Interviewer: The target is a HEAT repeat domain-containing protein from Bacteroidota: MIKSDAKLKNIISVFSSGNKKLIAEAIDLLRDEQPFEGVIGLLVSLYDQTGNDDIKRAVESFMNDLKDQAVVPEVISEIRKGWKPQTISMLVSSCWQSGLNYSTHSSDLADVFIEGDYVTAVECMTVIEEFINEVSRNEKDEIIRKIEKSHFPPGSEKTALTAELISILKS

The starting nanobody, numbered sequentially, is: QVQLQESGGGLVQAGGSLRLSCAASGNISNFIAMGWYRQAPGKEREFVAGILNGLIAYADSVKGRFTISRDNAKNTVYLQMNSLKPEDTAVYYCAALGAVDGSDYWGQGTQVTVSS

Folding the sequences together gives this model.
């Protein structure tokens, strides 16, 4: 396993100082570089825990600017962790905002649609719509069955959204 | 509100060891990051070691000699300092990045003096 120890040291040094301006600036500089191993998980953890809006915006911008397809499994892994709802919805939103291809993770996005709050479910549907033409009929049918088995309570705020997603998958 | 309390500093012969502790008091149950800084007379404060979400980093000057660790149940960070040198003489500060507002927290410092 190879990591950029110098970059990790710099980030840890800046973050442990607590200087909010320097932290946001350090994250902004990372947007111009190829992501190193572990940086996504570290920034997601920071986003989930901080109350600082500037830091949150910097992490969100970093996630939305990801360009390397190789990070997709790590982003999906973070989405499947037990982060707060706002963090999960931000990560799912980055899946379509970055322009990376998440079509191989359609089942994961369906799970997150089912498990997540309304905002997260909207973001999941947006990501699925982005790559729907790359998903096979069999995969679409599996997603429909998974959603139908979830048994949302009657009157759930996700009822109309679920019907729309199933309609898209059937088309 | 939240205070960091360093302990464990003192006078030690070169080649010796000390263990510093940094315990939080107050209502904060989580820190995003915690670390140690030091400041020698007439010099700027410098990073020594830190922990962020389980990831650890050291300044080059202490790597291999110092070990940072964290007891999550106690919100306490330790700095084990081995093979101490006179140039390690400084006031050692504990710092943390708290979850609320991303506010920084600093202790008052503990003196470490390494005699030759």

Designer: The complexes are modeled, so every structure and binding outcome is a prediction rather than a measurement.

Interviewer: Tighter or looser predicted binding after Ala57 to Thr with Gly102 to Tyr?

Designer: Far looser, with no reliable pose. In the binder, CDR2's Ala57 rests against target Lys9 and Ile12, while CDR3's Gly102 grazes target Lys20 and Thr50. Either larger side chain might crowd the interface.

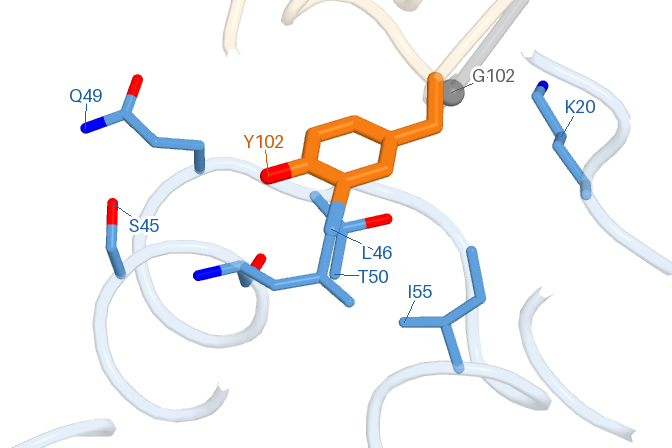
Gly102 to Tyr near target Lys20, Thr50 and Ile55, with the old side chain gray, the new orange and target residues blue. Dashes in these pictures mark polar contacts in a single prediction; the text goes by what most predictions agree on, which may be fewer bonds.

Interviewer: With Ile32 to Ser, is the binder predicted to become less sticky?

Designer: Yes, less sticky, and its placement is uncertain. Ile32, in CDR1, lies against target Leu46, Gln49 and Thr50. Small, polar serine probably cannot replace that hydrophobic packing.

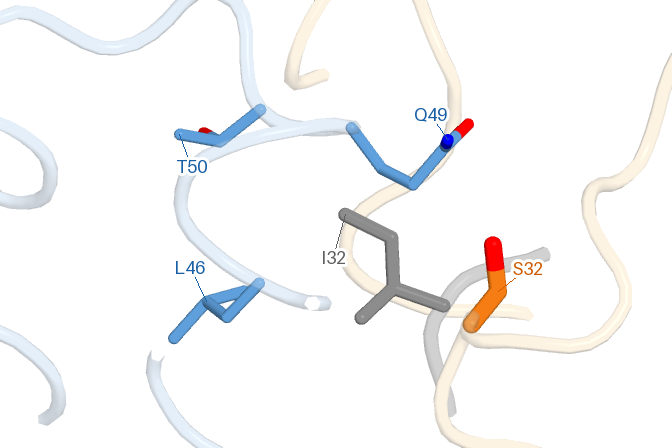
Ile32 to Ser beside target Leu46, Gln49 and Thr50.

Interviewer: Is modeled binding enhanced by Ala33 to Arg?

Designer: No, greatly diminished, without a convincing pose. CDR1's Ala33 sits against target Phe15 and Ser16, where a long, charged side chain likely lacks room.

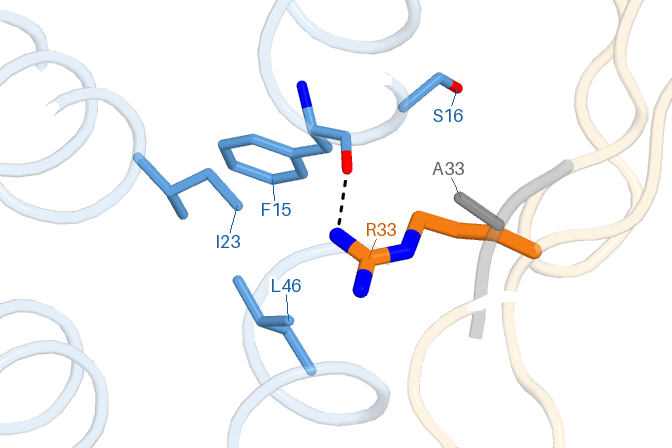
Ala33 to Arg near target Phe15 and Ser16.

Interviewer: Any predicted benefit from Ala57 to Trp?

Designer: None. It's a major liability, leaving no dependable pose. This mutation comes alone, suggesting that the space by target Lys9 and Ile12 suits a methyl group but not a bulky ring.

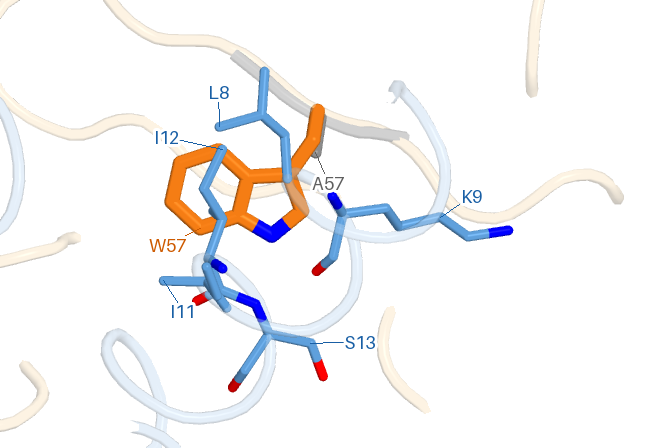
Ala57 to Trp, laid onto the parent's pose, near target Lys9 and Ile12.

Interviewer: Tighter or looser after Ile32 to Thr?

Designer: Much looser in the prediction, with no settled placement. Threonine branches like isoleucine but is shorter and polar, so branching alone seems insufficient beside target Leu46.

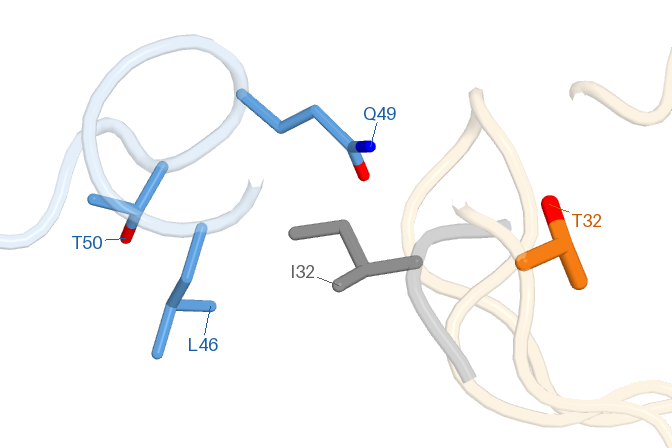
Ile32 to Thr beside target Leu46, Gln49 and Thr50.

Interviewer: Do Leu97 to Phe and Ser103 to Arg make the binder less sticky?

Designer: Yes, far less, the model predicts, and it offers no trustworthy pose. In CDR3, Leu97 meets target Gly18 and Ile23, and Ser103 brushes target Lys20. The ring may be too large, or arginine may repel the lysine.

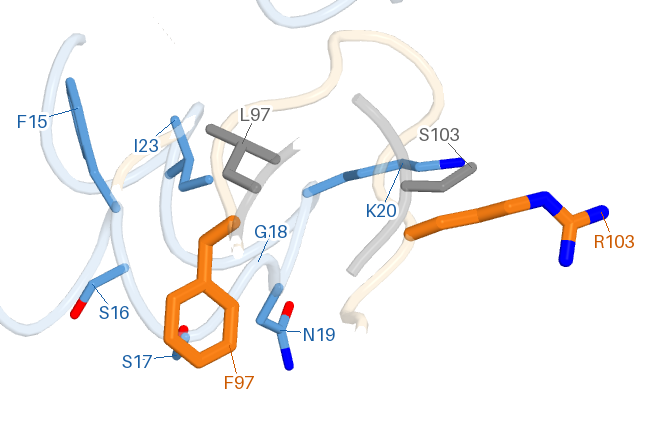
Leu97 to Phe and Ser103 to Arg, laid onto the parent's pose, near target Gly18, Lys20 and Ile23.

Interviewer: Is predicted binding enhanced by Gly102 to Ile with Asp104 to Asn?

Designer: Yes, greatly enhanced. Where glycine hardly reaches, Ile102 nestles against target Gly18, Lys20 and Ile55. Asn104, also in CDR3, keeps aspartate's contact with target Gly18 and adds a hydrogen bond to the target's Ser17 backbone. Filling space may help, as may a neutral amide that can donate hydrogen bonds, but the effects are inseparable here. This variant becomes the parent.

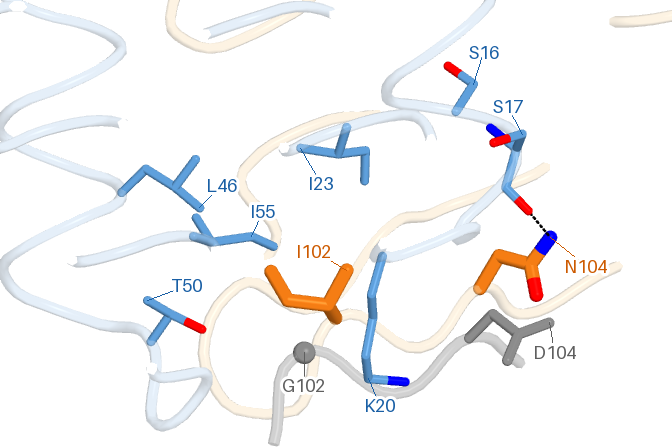
Gly102 to Ile and Asp104 to Asn near target Ser17, Lys20 and Ile55.

Interviewer: Any benefit from Ala57 to Tyr with Ile102 to Met?

Designer: None. It's a large predicted liability, with no credible pose. The parent's Ala57 now touches target Leu8 and Lys9. A ring there recalls the tryptophan variant, though flexible methionine might also fit poorly by target Ile55.

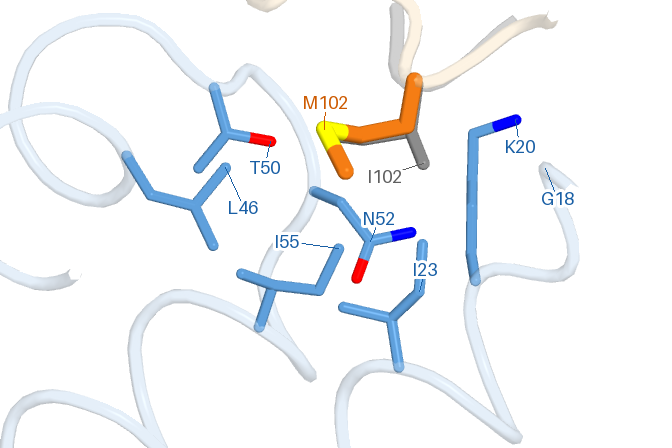
Ile102 to Met near target Gly18, Lys20 and Ile55.

Interviewer: Tighter or looser modeled binding after Leu55 to Ile with Asn104 to Thr?

Designer: Looser. CDR2's position 55 keeps target Leu8 and Gly38 and adds Phe36. Position 104's hydrogen bond moves from the target backbone at Ser17 to Gly18. These contacts don't clearly explain the decline.

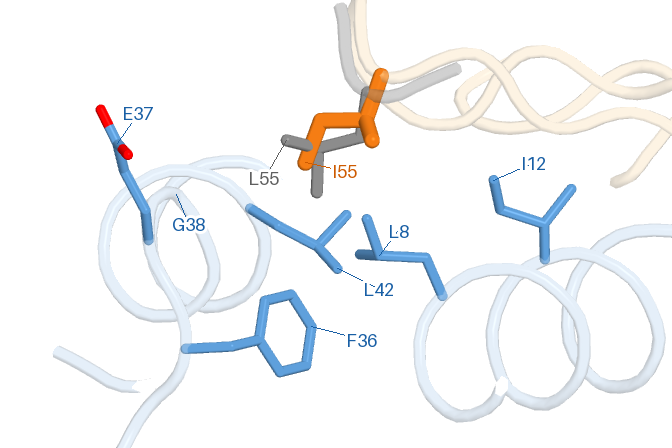
Leu55 to Ile near target Leu8, Phe36 and Gly38.

Interviewer: With Ala57 to Pro and Leu97 to Ile, does predicted stickiness fall?

Designer: Yes, sharply. Pro57 keeps target Leu8 but loses Lys9, while Ile97 keeps target Phe15 and adds Ser16. Elsewhere, the binder's Ala99 loses its backbone hydrogen bond to target Thr50. Proline's rigidity or isoleucine's branching could be shifting the fit.

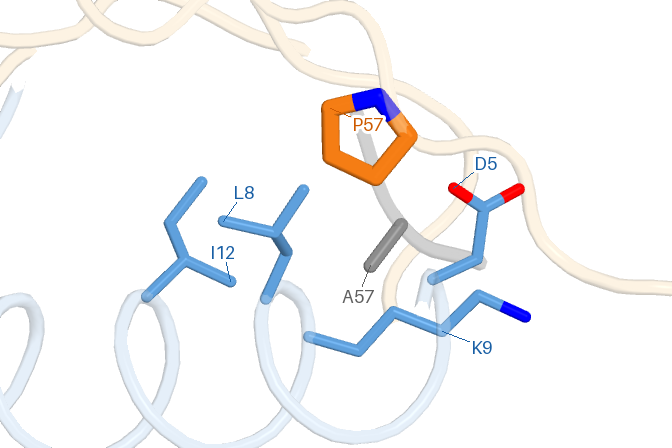
Ala57 to Pro near target Leu8, Lys9 and Ile12.

Interviewer: Is binding enhanced by Ala99 to Pro?

Designer: No, it's predicted to diminish. CDR3's Ala99 leans on target Gln49 and hydrogen-bonds through its backbone to Thr50. Proline only skims Gln49, and both it and the binder's Val100 lose their bonds to Thr50. Lacking a backbone NH and restricting the loop, proline plausibly disrupts this pairing.

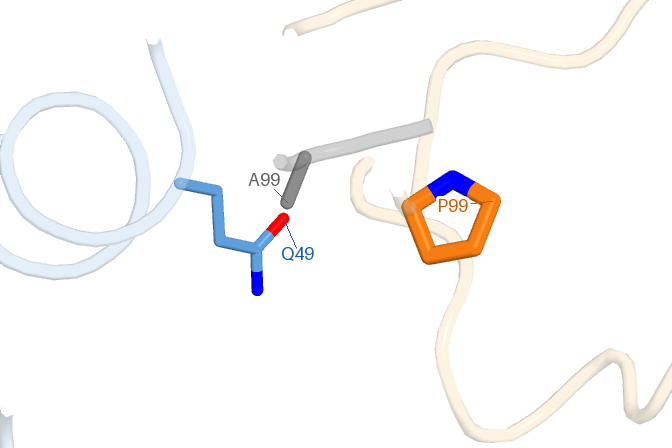
Ala99 to Pro near target Gln49, with the old binder laid onto the new pose.

Interviewer: Any predicted benefit from Ile32 to Thr in the current parent?

Designer: None. It's again a severe liability. Isoleucine presses against target Leu42 and Leu46, which threonine scarcely reaches. That supports a need for hydrophobic bulk here.

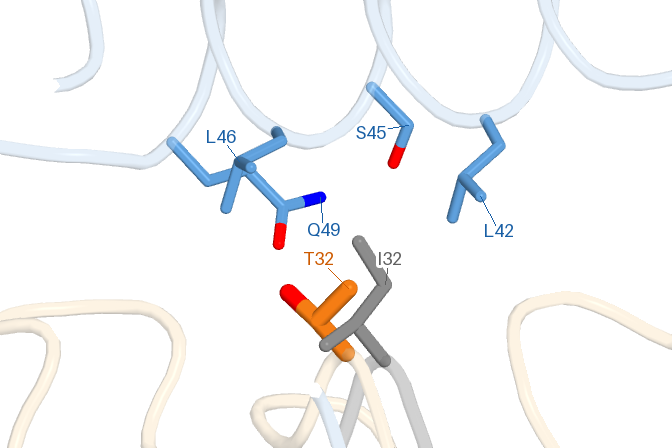
Ile32 to Thr beside target Leu42 and Leu46.

Interviewer: Tighter or looser after Leu52 to Ala with Val100 to Glu?

Designer: Tighter, by prediction. CDR2's Leu52 contacts target Ile12, Phe15 and Leu42, whereas alanine merely brushes Ile12 and Leu42. Glu100 retains valine's backbone bonds to target Thr50 and Gly51. Meanwhile, binder Ile32 gains target Ser45, and binder Ala33 gains Phe15 and Ser16. Trimming position 52 may let CDR1 settle closer, but neither mutation is tested alone. Both carry forward.

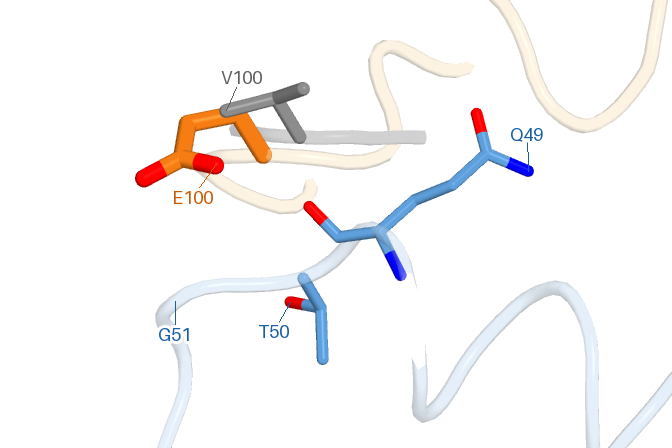
Val100 to Glu near target Gln49, Thr50 and Gly51.

Interviewer: Does Ile32 to Leu make the modeled binder less sticky?

Designer: No, about equally sticky. Leucine keeps target Leu42 and Leu46 and trades Ser45 for Phe15. Similar size and greasiness appear sufficient. The parent keeps isoleucine.

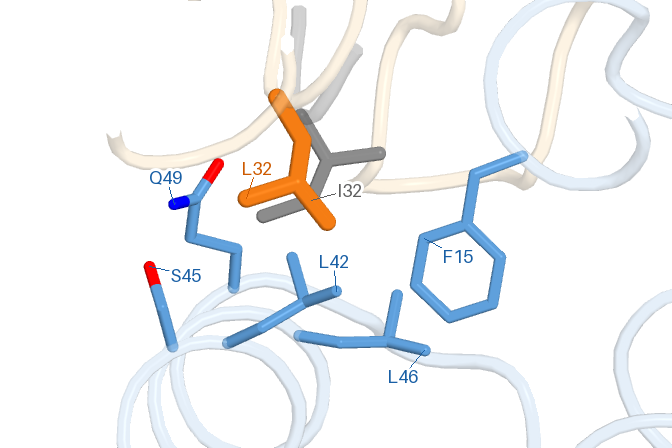
Ile32 to Leu among target Phe15, Leu42 and Leu46.

Interviewer: Is predicted binding enhanced by Leu55 to Phe?

Designer: No, diminished. The ring keeps target Leu8 and Gly38 but loses Leu42. Binder Ile32 also loses target Leu42 and Ser45, and binder Asn30 its hydrogen bond to target Gln49. The extra bulk may nudge CDR1 away.

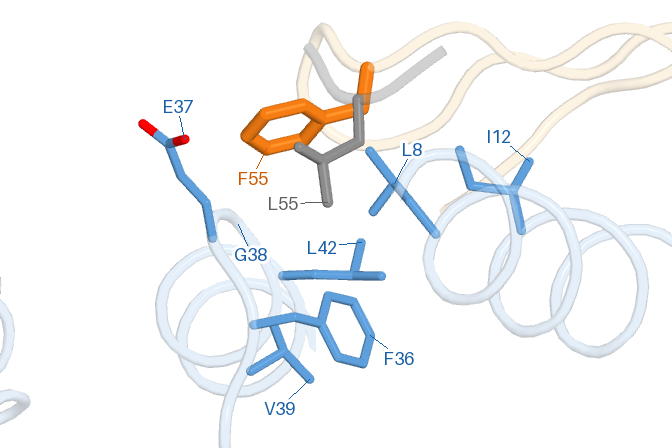
Leu55 to Phe near target Leu8, Gly38 and Leu42.

Interviewer: Any benefit from Ala96 to Asn?

Designer: None. It's a heavy liability in the model. Ala96, at CDR3's base, grazes target Ser16, while asparagine makes no lasting contact. The binder's Tyr37 loses a hydrogen bond to target Ser17, and its Ile32 loses some packing, so the harm may be indirect.

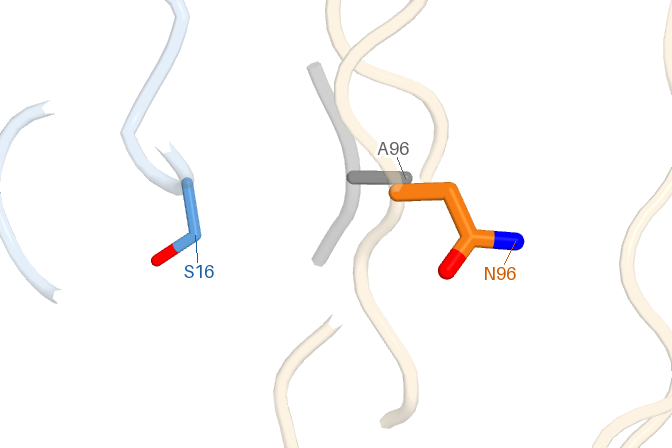
Ala96 to Asn near target Ser16.

Interviewer: Tighter or looser predicted binding after Ile102 to Thr?

Designer: Tighter. Threonine gives up target Asn52 but stays against Lys20 and Ile55, adding a hydrogen bond to Thr50 and another, through its own backbone, to Lys20. Binder Asn104 also gains a bond to the target's Phe15 backbone. A branched side chain with a hydroxyl seems to suit this partly polar spot, and the mutation stays.

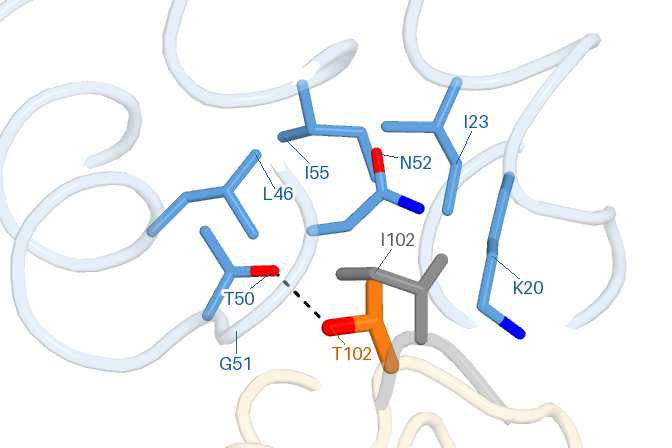
Ile102 to Thr among target Lys20, Thr50 and Ile55.

Interviewer: Which design is best overall?

Designer: That variant, carrying Leu52 to Ala, Val100 to Glu, Gly102 to Thr and Asp104 to Asn. Its modeled interface is confident, and its predicted binding far exceeds the starting design's: QVQLQESGGGLVQAGGSLRLSCAASGNISNFIAMGWYRQAPGKEREFVAGIANGLIAYADSVKGRFTISRDNAKNTVYLQMNSLKPEDTAVYYCAALGAEDTSNYWGQGTQVTVSS

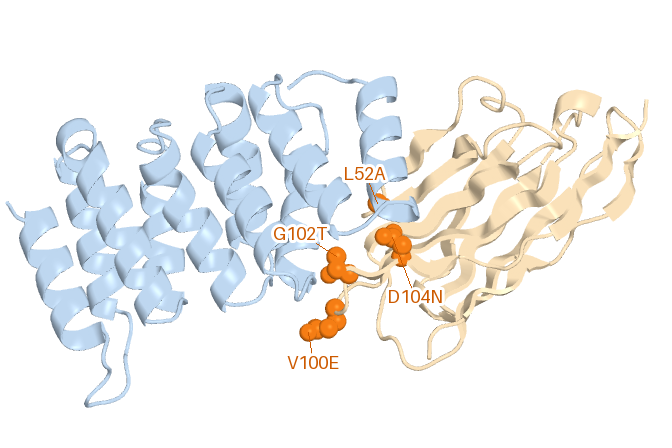
The final complex, target pale blue and binder pale orange, with side chains that differ from the start as orange spheres.

Interviewer: What does this target want from a binder?

Designer: The predictions favor hydrophobic packing on its helices and hydrogen bonds along its loops. That means isoleucine or leucine at binder position 32 against target Leu46, Leu55 against target Leu8, and Leu97 against target Phe15 and Ile23. Alanine suits binder positions 33, 57, 96 and 99.

In CDR3, they favor Thr102 between target Lys20, Thr50 and Ile55, and Asn104 bonding to the target backbone around Ser16 and Gly18. Ala52 and Glu100 are supported only as a pair. The binder's framework Tyr37, Phe47 and Trp106 cover the target's Lys9 to Ser17 stretch, though no variant tests them.

The predictions argue against small polar residues at binder position 32, bulk at 33 or 57, phenylalanine at 55, asparagine at 96 and proline at 99.